The target was the bacterial competence protein ComEA.

Target sequence: MRSPFVFLLLSLCFLGSAEAREKLDCPEQININTADFDGFRCLKGVGKKRAEALLQYRAEHGPFVSPMGVAAVLGEKLALRLRYRLQVGN

Starting nanobody, numbered sequentially along the chain: QVQLQESGGGLVQAGGSLRLSCAASGNIGSIYLIGWYRQAPGKEREFVAGIFWDGSTFYADSVKGRFTISRDNAKNTVYLQMNSLKPEDTAVYYCAVLIVSSPYSEDITSYWGQGTQVTVSS

Structure prediction before any mutation:
Amino acid sequence: MRSPFVFLLLSLCFLGSAEAREKLDCPEQININTADFDGFRCLKGVGKKRAEALLQYRAEHGPFVSPMGVAAVLGEKLALRLRYRLQVGN
Amino acid sequence: QVQLQESGGGLVQAGGSLRLSCAASGNIGSIYLIGWYRQAPGKEREFVAGIFWDGSTFYADSVKGRFTISRDNAKNTVYLQMNSLKPEDTAVYYCAVLIVSSPYSEDITSYWGQGTQVTVSS
């Protein structure tokens, strides 16, 4: 069978699945005291470097007592932009 | 619609202390950062210290342990106690308020004072 439709269908399935999963797994609010690497990457403006830095900061200094404590890693402006996405929970 | 007035700058010897004050007037809302930035000649304006609306504080690494920010909510006044001053602390210090006015916007509105000169001689 030399149908180009088979290749196109397989391609679309893989691409659609991967992208949909990554986006659908992010909660609206992120608990910054329990989040792992992927949890932190749910935050807009937080990529690999910043997510690693957040994990390291929390390991070194203990749990955040305020959601705005992320400013120590992300700076004051990004922390403000993210304020509705952050919680410290338990 | 927010006005800021700084005071307390001046000339001081290295190792000395100064206390800056910032009086804010107008409506700053419920979600904000108020604090201090500084700009040395030929350099970019940089963050120094701030207080978020929830009372949590944040400091630049270069001033941690030497500077203390505090707030008098009754008078909408923020203070920066600067101890163990160094020549590299020489700058114009600006009071600033950064406001987020909408939960649906990433835009930050900022208001700035006119600045107060701090000069630290060696």

All structures and binding outcomes here are predictions drawn from modeled interfaces, not measurements.

## Variant 1: I31Y

I31, in the binder's CDR1 loop, rested against target R83. With I31Y, the nanobody was predicted to bind about as strongly as before. The tyrosine reached target Y84 as well as R83, while binder S56 gained a hydrogen bond to target S66 and binder F58 met target G75. These additions brought no clear benefit, and the starting sequence remained the working design.

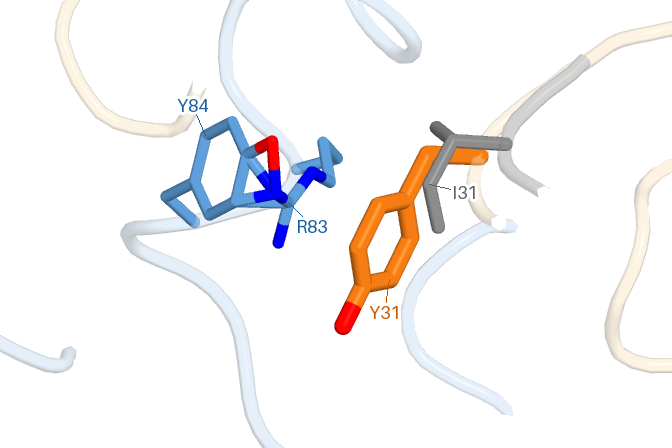
I31Y, with the old side chain in gray, the new one in orange and target R83 and Y84 in blue. Each close-up shows one of several predicted models, with close polar atoms joined by dashes; the discussion ignores those that don't recur across predictions.

## Variant 2: S56T

S56, in CDR2, only grazed target S66 and M68. S56T made a better predicted binder and entered the working design. The threonine hydrogen-bonded to S66 and lay against M68. Elsewhere, binder F58 gained contact with target G75, and binder E106 lost its packing against target K44. Threonine keeps serine's hydroxyl and adds a methyl group, which probably helped orient the hydroxyl while offering nonpolar surface to the methionine.

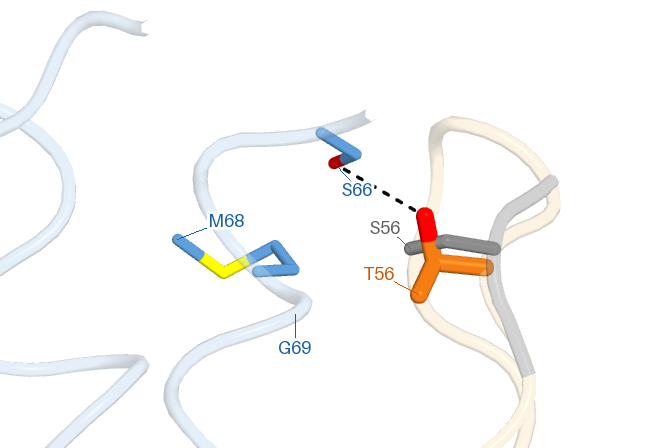
S56T beside target S66, M68 and G69.

## Variant 3: V100W + I108L

In CDR3, V100 touched target L80 and R83, and I108 touched target K77, L80 and R81. Predicted binding deteriorated sharply with V100W + I108L, and the pair was dropped. The variant could not be placed reliably on the target. The large indole may have crowded the area around L80, although the altered branching at position 108 could also have contributed.

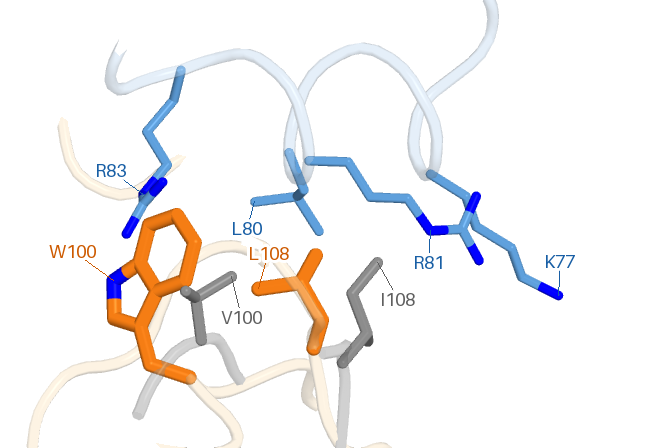
V100W + I108L laid onto the earlier design's pose, with target K77, L80, R81 and R83.

## Variant 4: L33I + D54R

L33 in CDR1 lay against target E76, and D54 in CDR2 hydrogen-bonded to target S66. Edited by L33I + D54R, the nanobody was expected to bind far less strongly, and neither replacement was kept. I33 still touched E76, but R54 found no stable partner. Binder L98 also lost target L80, and binder P103 lost its backbone hydrogen bond to target R83. Either a long cation in place of a short anion or the branching of isoleucine near the backbone may have disturbed the wider fit.

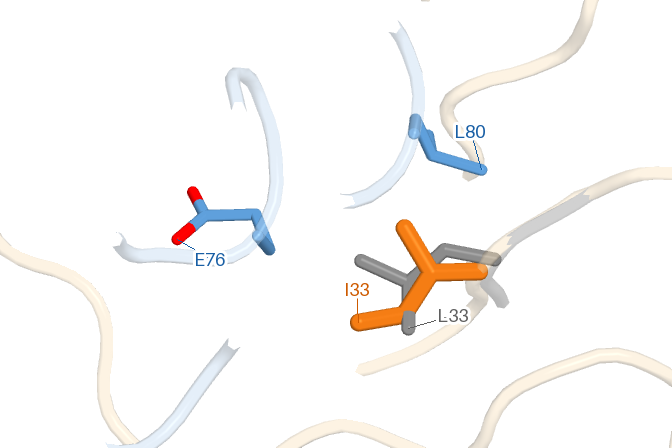
L33I beside target E76 and L80.

## Variant 5: F52Y + D54N

F52 in CDR2 sat among target M68, A71, E76 and L80, while binder D54 bonded to target S66. F52Y + D54N gave a much poorer predicted binder and was set aside. No dependable model of the complex emerged. Burying a hydroxyl in the largely nonpolar surroundings of F52 could be costly, but that effect was not separated from the loss of charge at position 54.

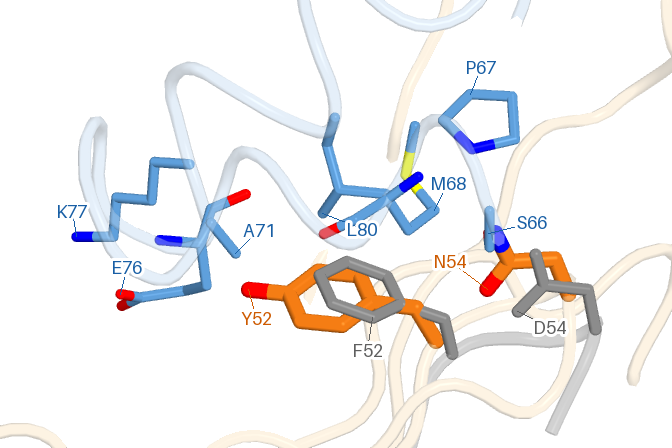
F52Y + D54N laid onto the earlier design's pose, with target residues including S66, M68, A71, E76 and L80.

## Variant 6: F58K

The ring of F58, in CDR2, covered target A71, A72, G75 and E76. With F58K, computed binding fell steeply, so the phenylalanine stayed. The variant's position on the target was uncertain. Alanine and glycine leave a shallow surface that suits a broad ring, and a flexible, charged lysine probably covered it poorly.

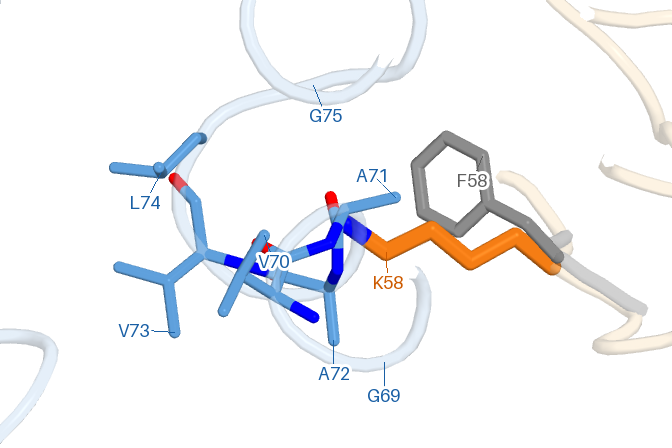
F58K laid onto the earlier design's pose, beside the target stretch from G69 to G75.

## Variant 7: S110E

S110, in CDR3, had no lasting contact with the target. With S110E, the nanobody was predicted to bind about as strongly as the working design, which stayed unchanged. The glutamate formed a salt bridge with target K77, and binder P103 met target Y84. However, target R83 lost its contact with binder V100 and its backbone hydrogen bonds with binder S102 and P103. The gains and losses may have canceled.

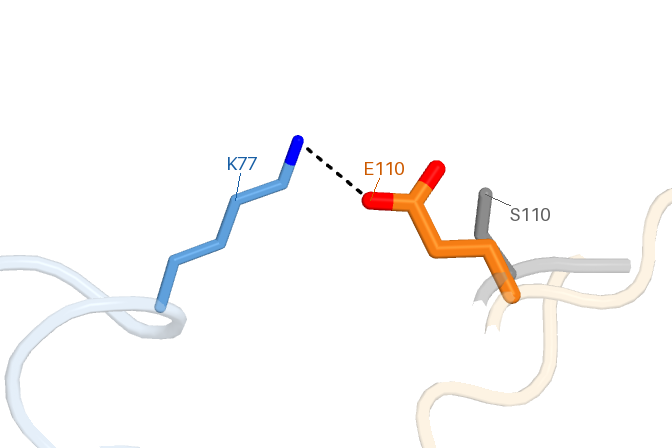
S110E beside target K77.

## Variant 8: I31Y + S110E

This variant combined replacements at binder I31, which leaned on target R83, and binder S110, which lacked a steady partner. I31Y + S110E yielded a better predicted binder and became the working design. Y31 lay against R83, and E110 paired with target K77. Binder V100 again lost R83, but the CDR3 backbone hydrogen bonds survived. Neither replacement had helped alone, although I31Y had been tried only before S56T. The tyrosine may have steadied R83 enough for the salt bridge to pay off.

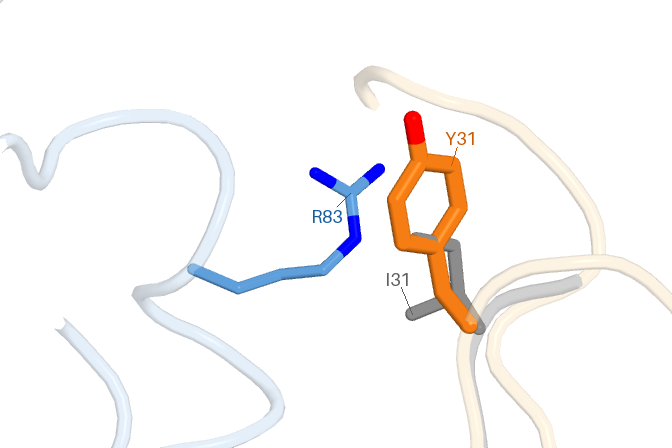
I31Y beside target R83.

## Variant 9: F58Y

Binder F58 still lay across target A71, A72, G75 and E76. Modeled binding held steady with F58Y, and the replacement was not adopted. Tyrosine covered the same residues, which suggests that the ring did the work and the hydroxyl added little in this setting.

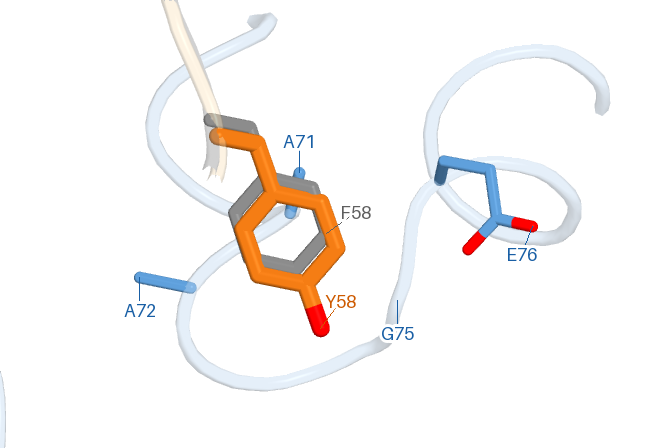
F58Y with target A71, A72, G75 and E76.

## Variant 10: V100I

Binder V100 now touched only target L80. After V100I, the nanobody was expected to bind about as strongly, and valine was retained. The longer side chain reached target R83 as well, but binder F52 lost contact with L80. An extra carbon seemed to fit here, while merely trading one contact for another.

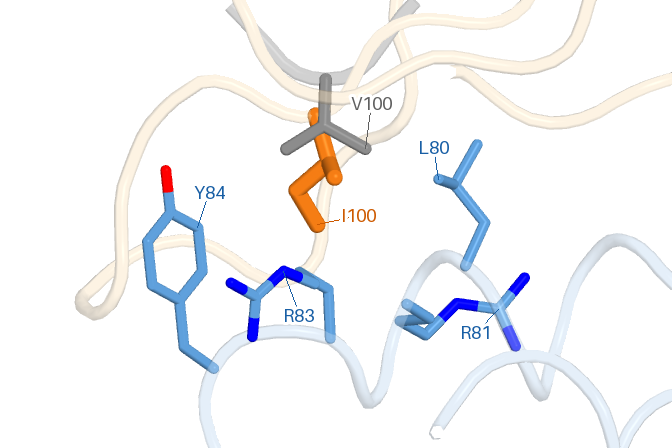
V100I among target L80, R81, R83 and Y84.

## Variant 11: L33F + F58Y

Binder L33 and F58 both touched target E76, with F58 also spanning target A71, A72 and G75. L33F + F58Y produced a better predicted binder, and both replacements joined the working design. F33 reached target L80 in addition to E76, while Y58 kept the ring's contacts and hydrogen-bonded to the backbone of A71. Binder F52 gained target A79, and binder V100 regained target R83. Because F58Y alone had been neutral, the gain pointed to L33F, by itself or in concert with the tyrosine. The larger ring at position 33 plausibly filled space near L80 and settled its neighbors.

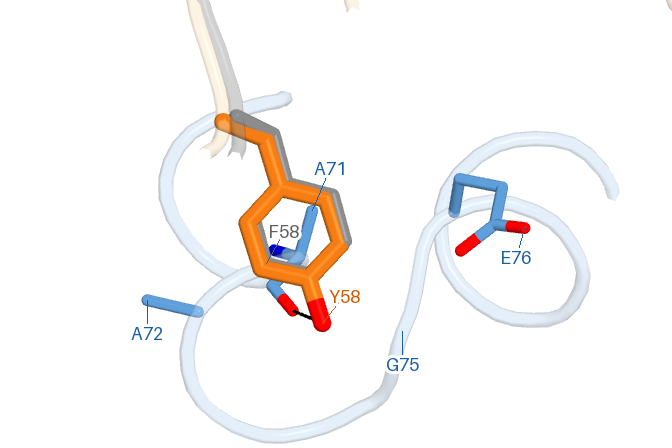
F58Y against target A71, A72, G75 and E76.

## Variant 12: F52T + Y58L

Binder F52 now contacted target M68, A71, E76, A79 and L80, and binder Y58 covered the adjoining patch around A71. Predicted binding deteriorated greatly with F52T + Y58L, so both rings stayed. T52 held only M68, and L58 touched only A71, without the hydrogen bond. Y37 in the binder's framework also lost its packing against E76. The smaller side chains apparently could not cover this broad surface, though their separate effects were unknown.

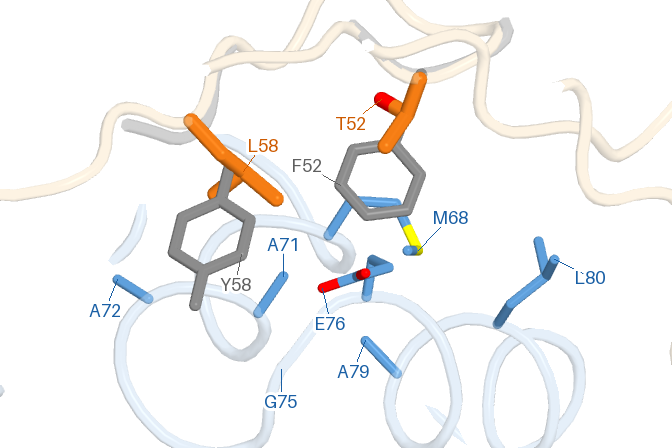
F52T + Y58L with target M68, A71, A72, G75, E76, A79 and L80.

## Variant 13: W53F + S105G

W53 in CDR2 rested on target M68, L80 and R83, and S105 in CDR3 made a backbone hydrogen bond to R83. With W53F + S105G, the nanobody was predicted to bind about as strongly, leaving the working design unchanged. Both new residues preserved those contacts, while binder D54 exchanged its hydrogen bond to target S66 for contact with M68. A smaller ring seemed sufficient at position 53, and the backbone bond apparently needed no side chain at 105.

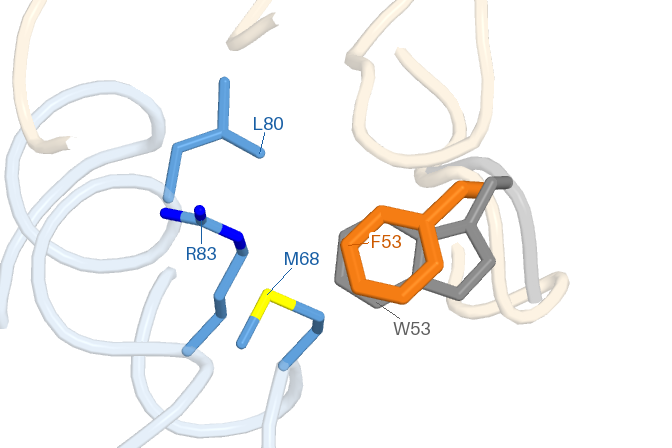
W53F beside target M68, L80 and R83.

## Variant 14: Y31G + I108P

Binder Y31 lay against target R83, and binder I108 against target K77, L80 and R81. Y31G + I108P made a poorer predicted binder and was discarded. G31 scarcely reached the target, and P108 kept only L80. Backbone hydrogen bonds to R83 shifted from binder S102 and P103 to S30 and V100, and binder Y104 lost target Y84. Reduced packing and a proline constraint on CDR3 could each have contributed.

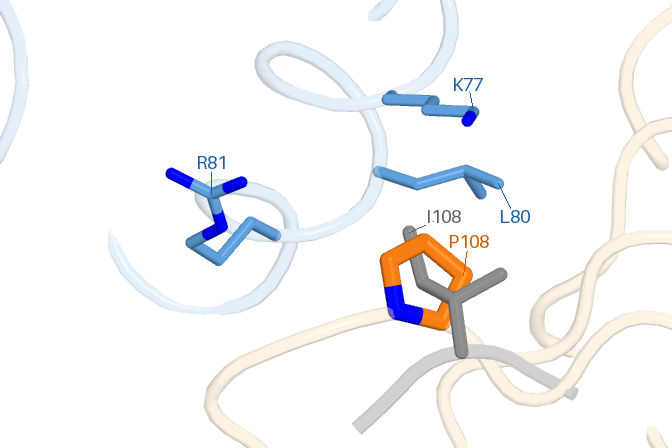
I108P beside target K77, L80 and R81.

## Variant 15: Y31I + P103D

Binder Y31 and P103 both engaged target R83, the former by packing and the latter through a backbone hydrogen bond. Computed binding dropped sharply with Y31I + P103D, and the pair was not kept. No trustworthy arrangement of the complex was found, so contacts could not explain the result. Y31I undid part of an earlier gain, and exchanging proline for aspartate may have compounded that by changing the loop's shape.

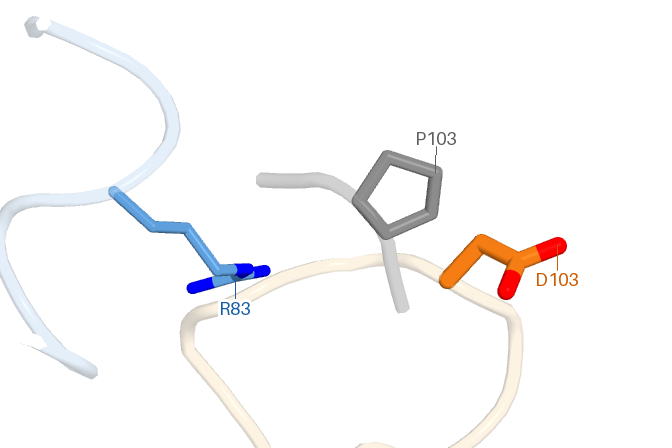
P103D laid onto the earlier design's pose, near target R83.

## Variant 16: Y104V

Y104, in CDR3, leaned on target Y84. Edited by Y104V, the nanobody was expected to bind about as strongly, and the working design kept its tyrosine. Valine made no persistent target contact, and binder S102 lost its backbone hydrogen bond to target R83. The contact between the tyrosines therefore appeared to contribute little.

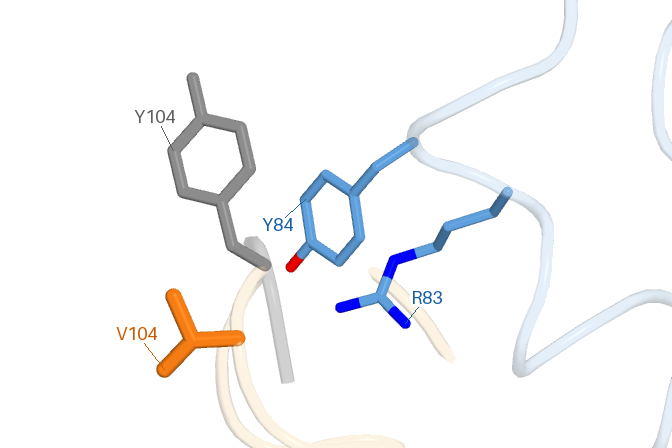
Y104V near target R83 and Y84.

## Variant 17: S102D + P103E

Binder S102 and P103 each made a backbone hydrogen bond to target R83. S102D + P103E was predicted to be on par with the working design and was not carried forward. The bonds persisted, but neither acid formed a salt bridge with the arginine. This stretch seemed to recognize R83 mainly through its main chain.

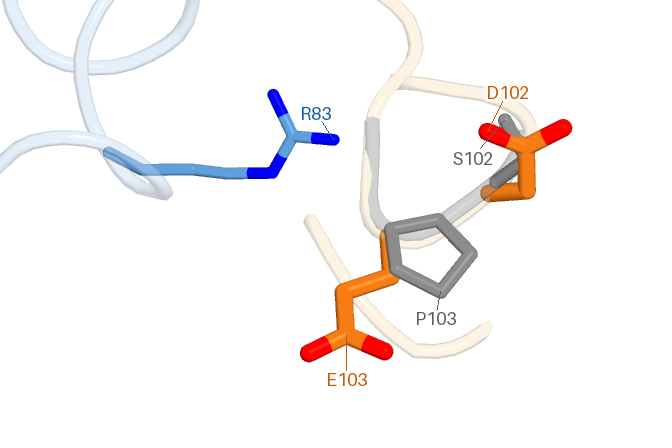
S102D + P103E beside target R83.

## Variant 18: P103E + Y104R

Binder P103 held target R83 through a backbone hydrogen bond, and binder Y104 touched target Y84. Modeled binding stayed level with P103E + Y104R, and the working design stood. E103 kept the backbone bond, while R104 lay against Y84 and formed a salt bridge with target E28. That ion pair brought no evident gain, perhaps because water competed for both charges.

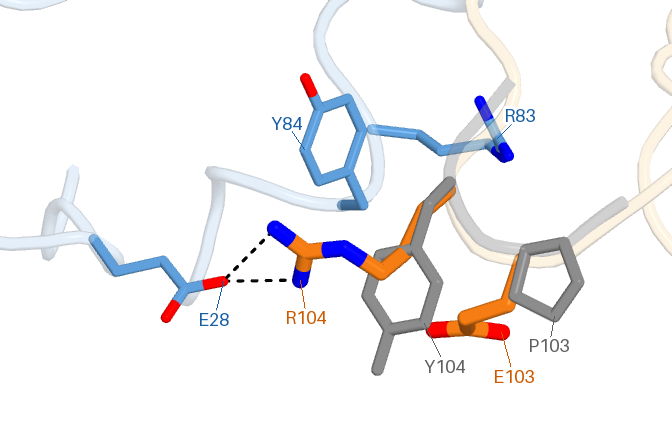
P103E + Y104R with target E28, R83 and Y84.

## Variant 19: F33A + Y104G

Binder F33 contacted target E76 and L80, and binder Y104 rested on target Y84. With F33A + Y104G, the nanobody was predicted to bind far less strongly, and the variant was dropped. A33 only brushed L80, and G104 hardly reached Y84. Binder E106 gained a backbone hydrogen bond to target R81, but binder S102 lost its own to target R83. Packing was also lost between binder Y37 and E76, and between binder F52 and target A79. Since Y104V had been tolerated, a gap at position 33 was the likelier cause, although glycine might also have loosened CDR3.

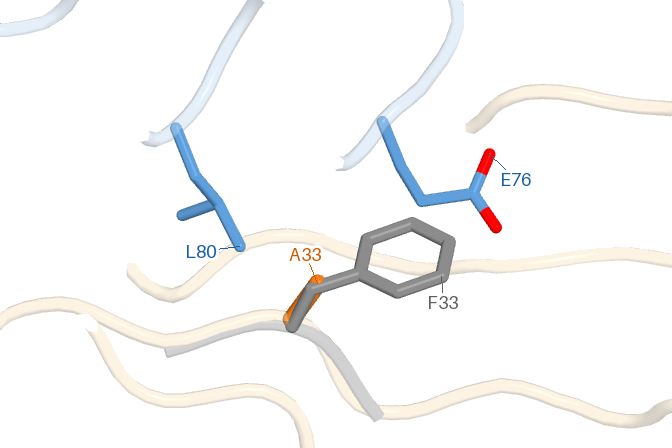
F33A beside target E76 and L80.

## What the predictions favored

The best design was variant 11, which carried I31Y + L33F + S56T + F58Y + S110E and was predicted to bind far better than the starting nanobody.

Final sequence: QVQLQESGGGLVQAGGSLRLSCAASGNIGSYYFIGWYRQAPGKEREFVAGIFWDGTTYYADSVKGRFTISRDNAKNTVYLQMNSLKPEDTAVYYCAVLIVSSPYSEDITEYWGQGTQVTVSS

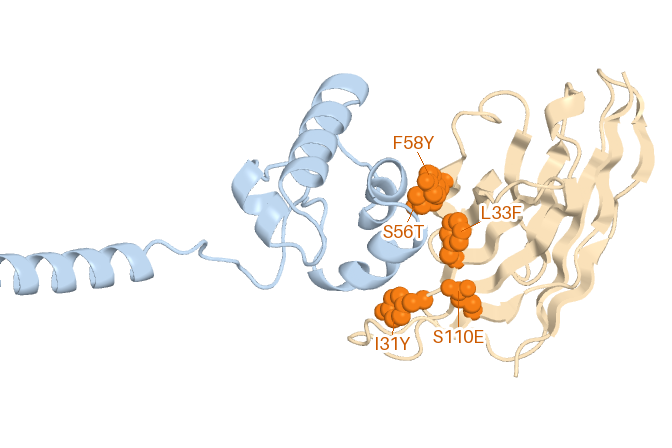
The final complex, with the target in pale blue, the binder in pale orange and the side chains that differ from the start as orange spheres.

The predictions favored aromatic cover over the target's helical surface from M68 to L80. On the binder, that meant phenylalanine at 33 and 52, tyrosine or phenylalanine at 58, and tryptophan or phenylalanine at 53. Medium-sized aliphatic residues at binder positions 98, 100 and 108 completed the packing around target L80.

Around this core, the models preferred threonine at binder position 56, facing target S66 and M68, and the combination of binder Y31 against target R83 with binder E110 opposite target K77. Binder Y37 bonded to target E76 and binder E106 to target K44, though neither position was varied. Binder positions 102 to 105, which acted largely through backbone hydrogen bonds, accepted several replacements without predicted gain.

The predictions argued against lysine at binder position 58. With less certainty, because these changes came in pairs, they also disfavored small side chains in place of the rings at 31, 33, 52 and 58, tyrosine at 52, arginine at 54, tryptophan at 100, aspartate at 103 and proline at 108. New polar contacts were favored only where the aromatic core stayed intact.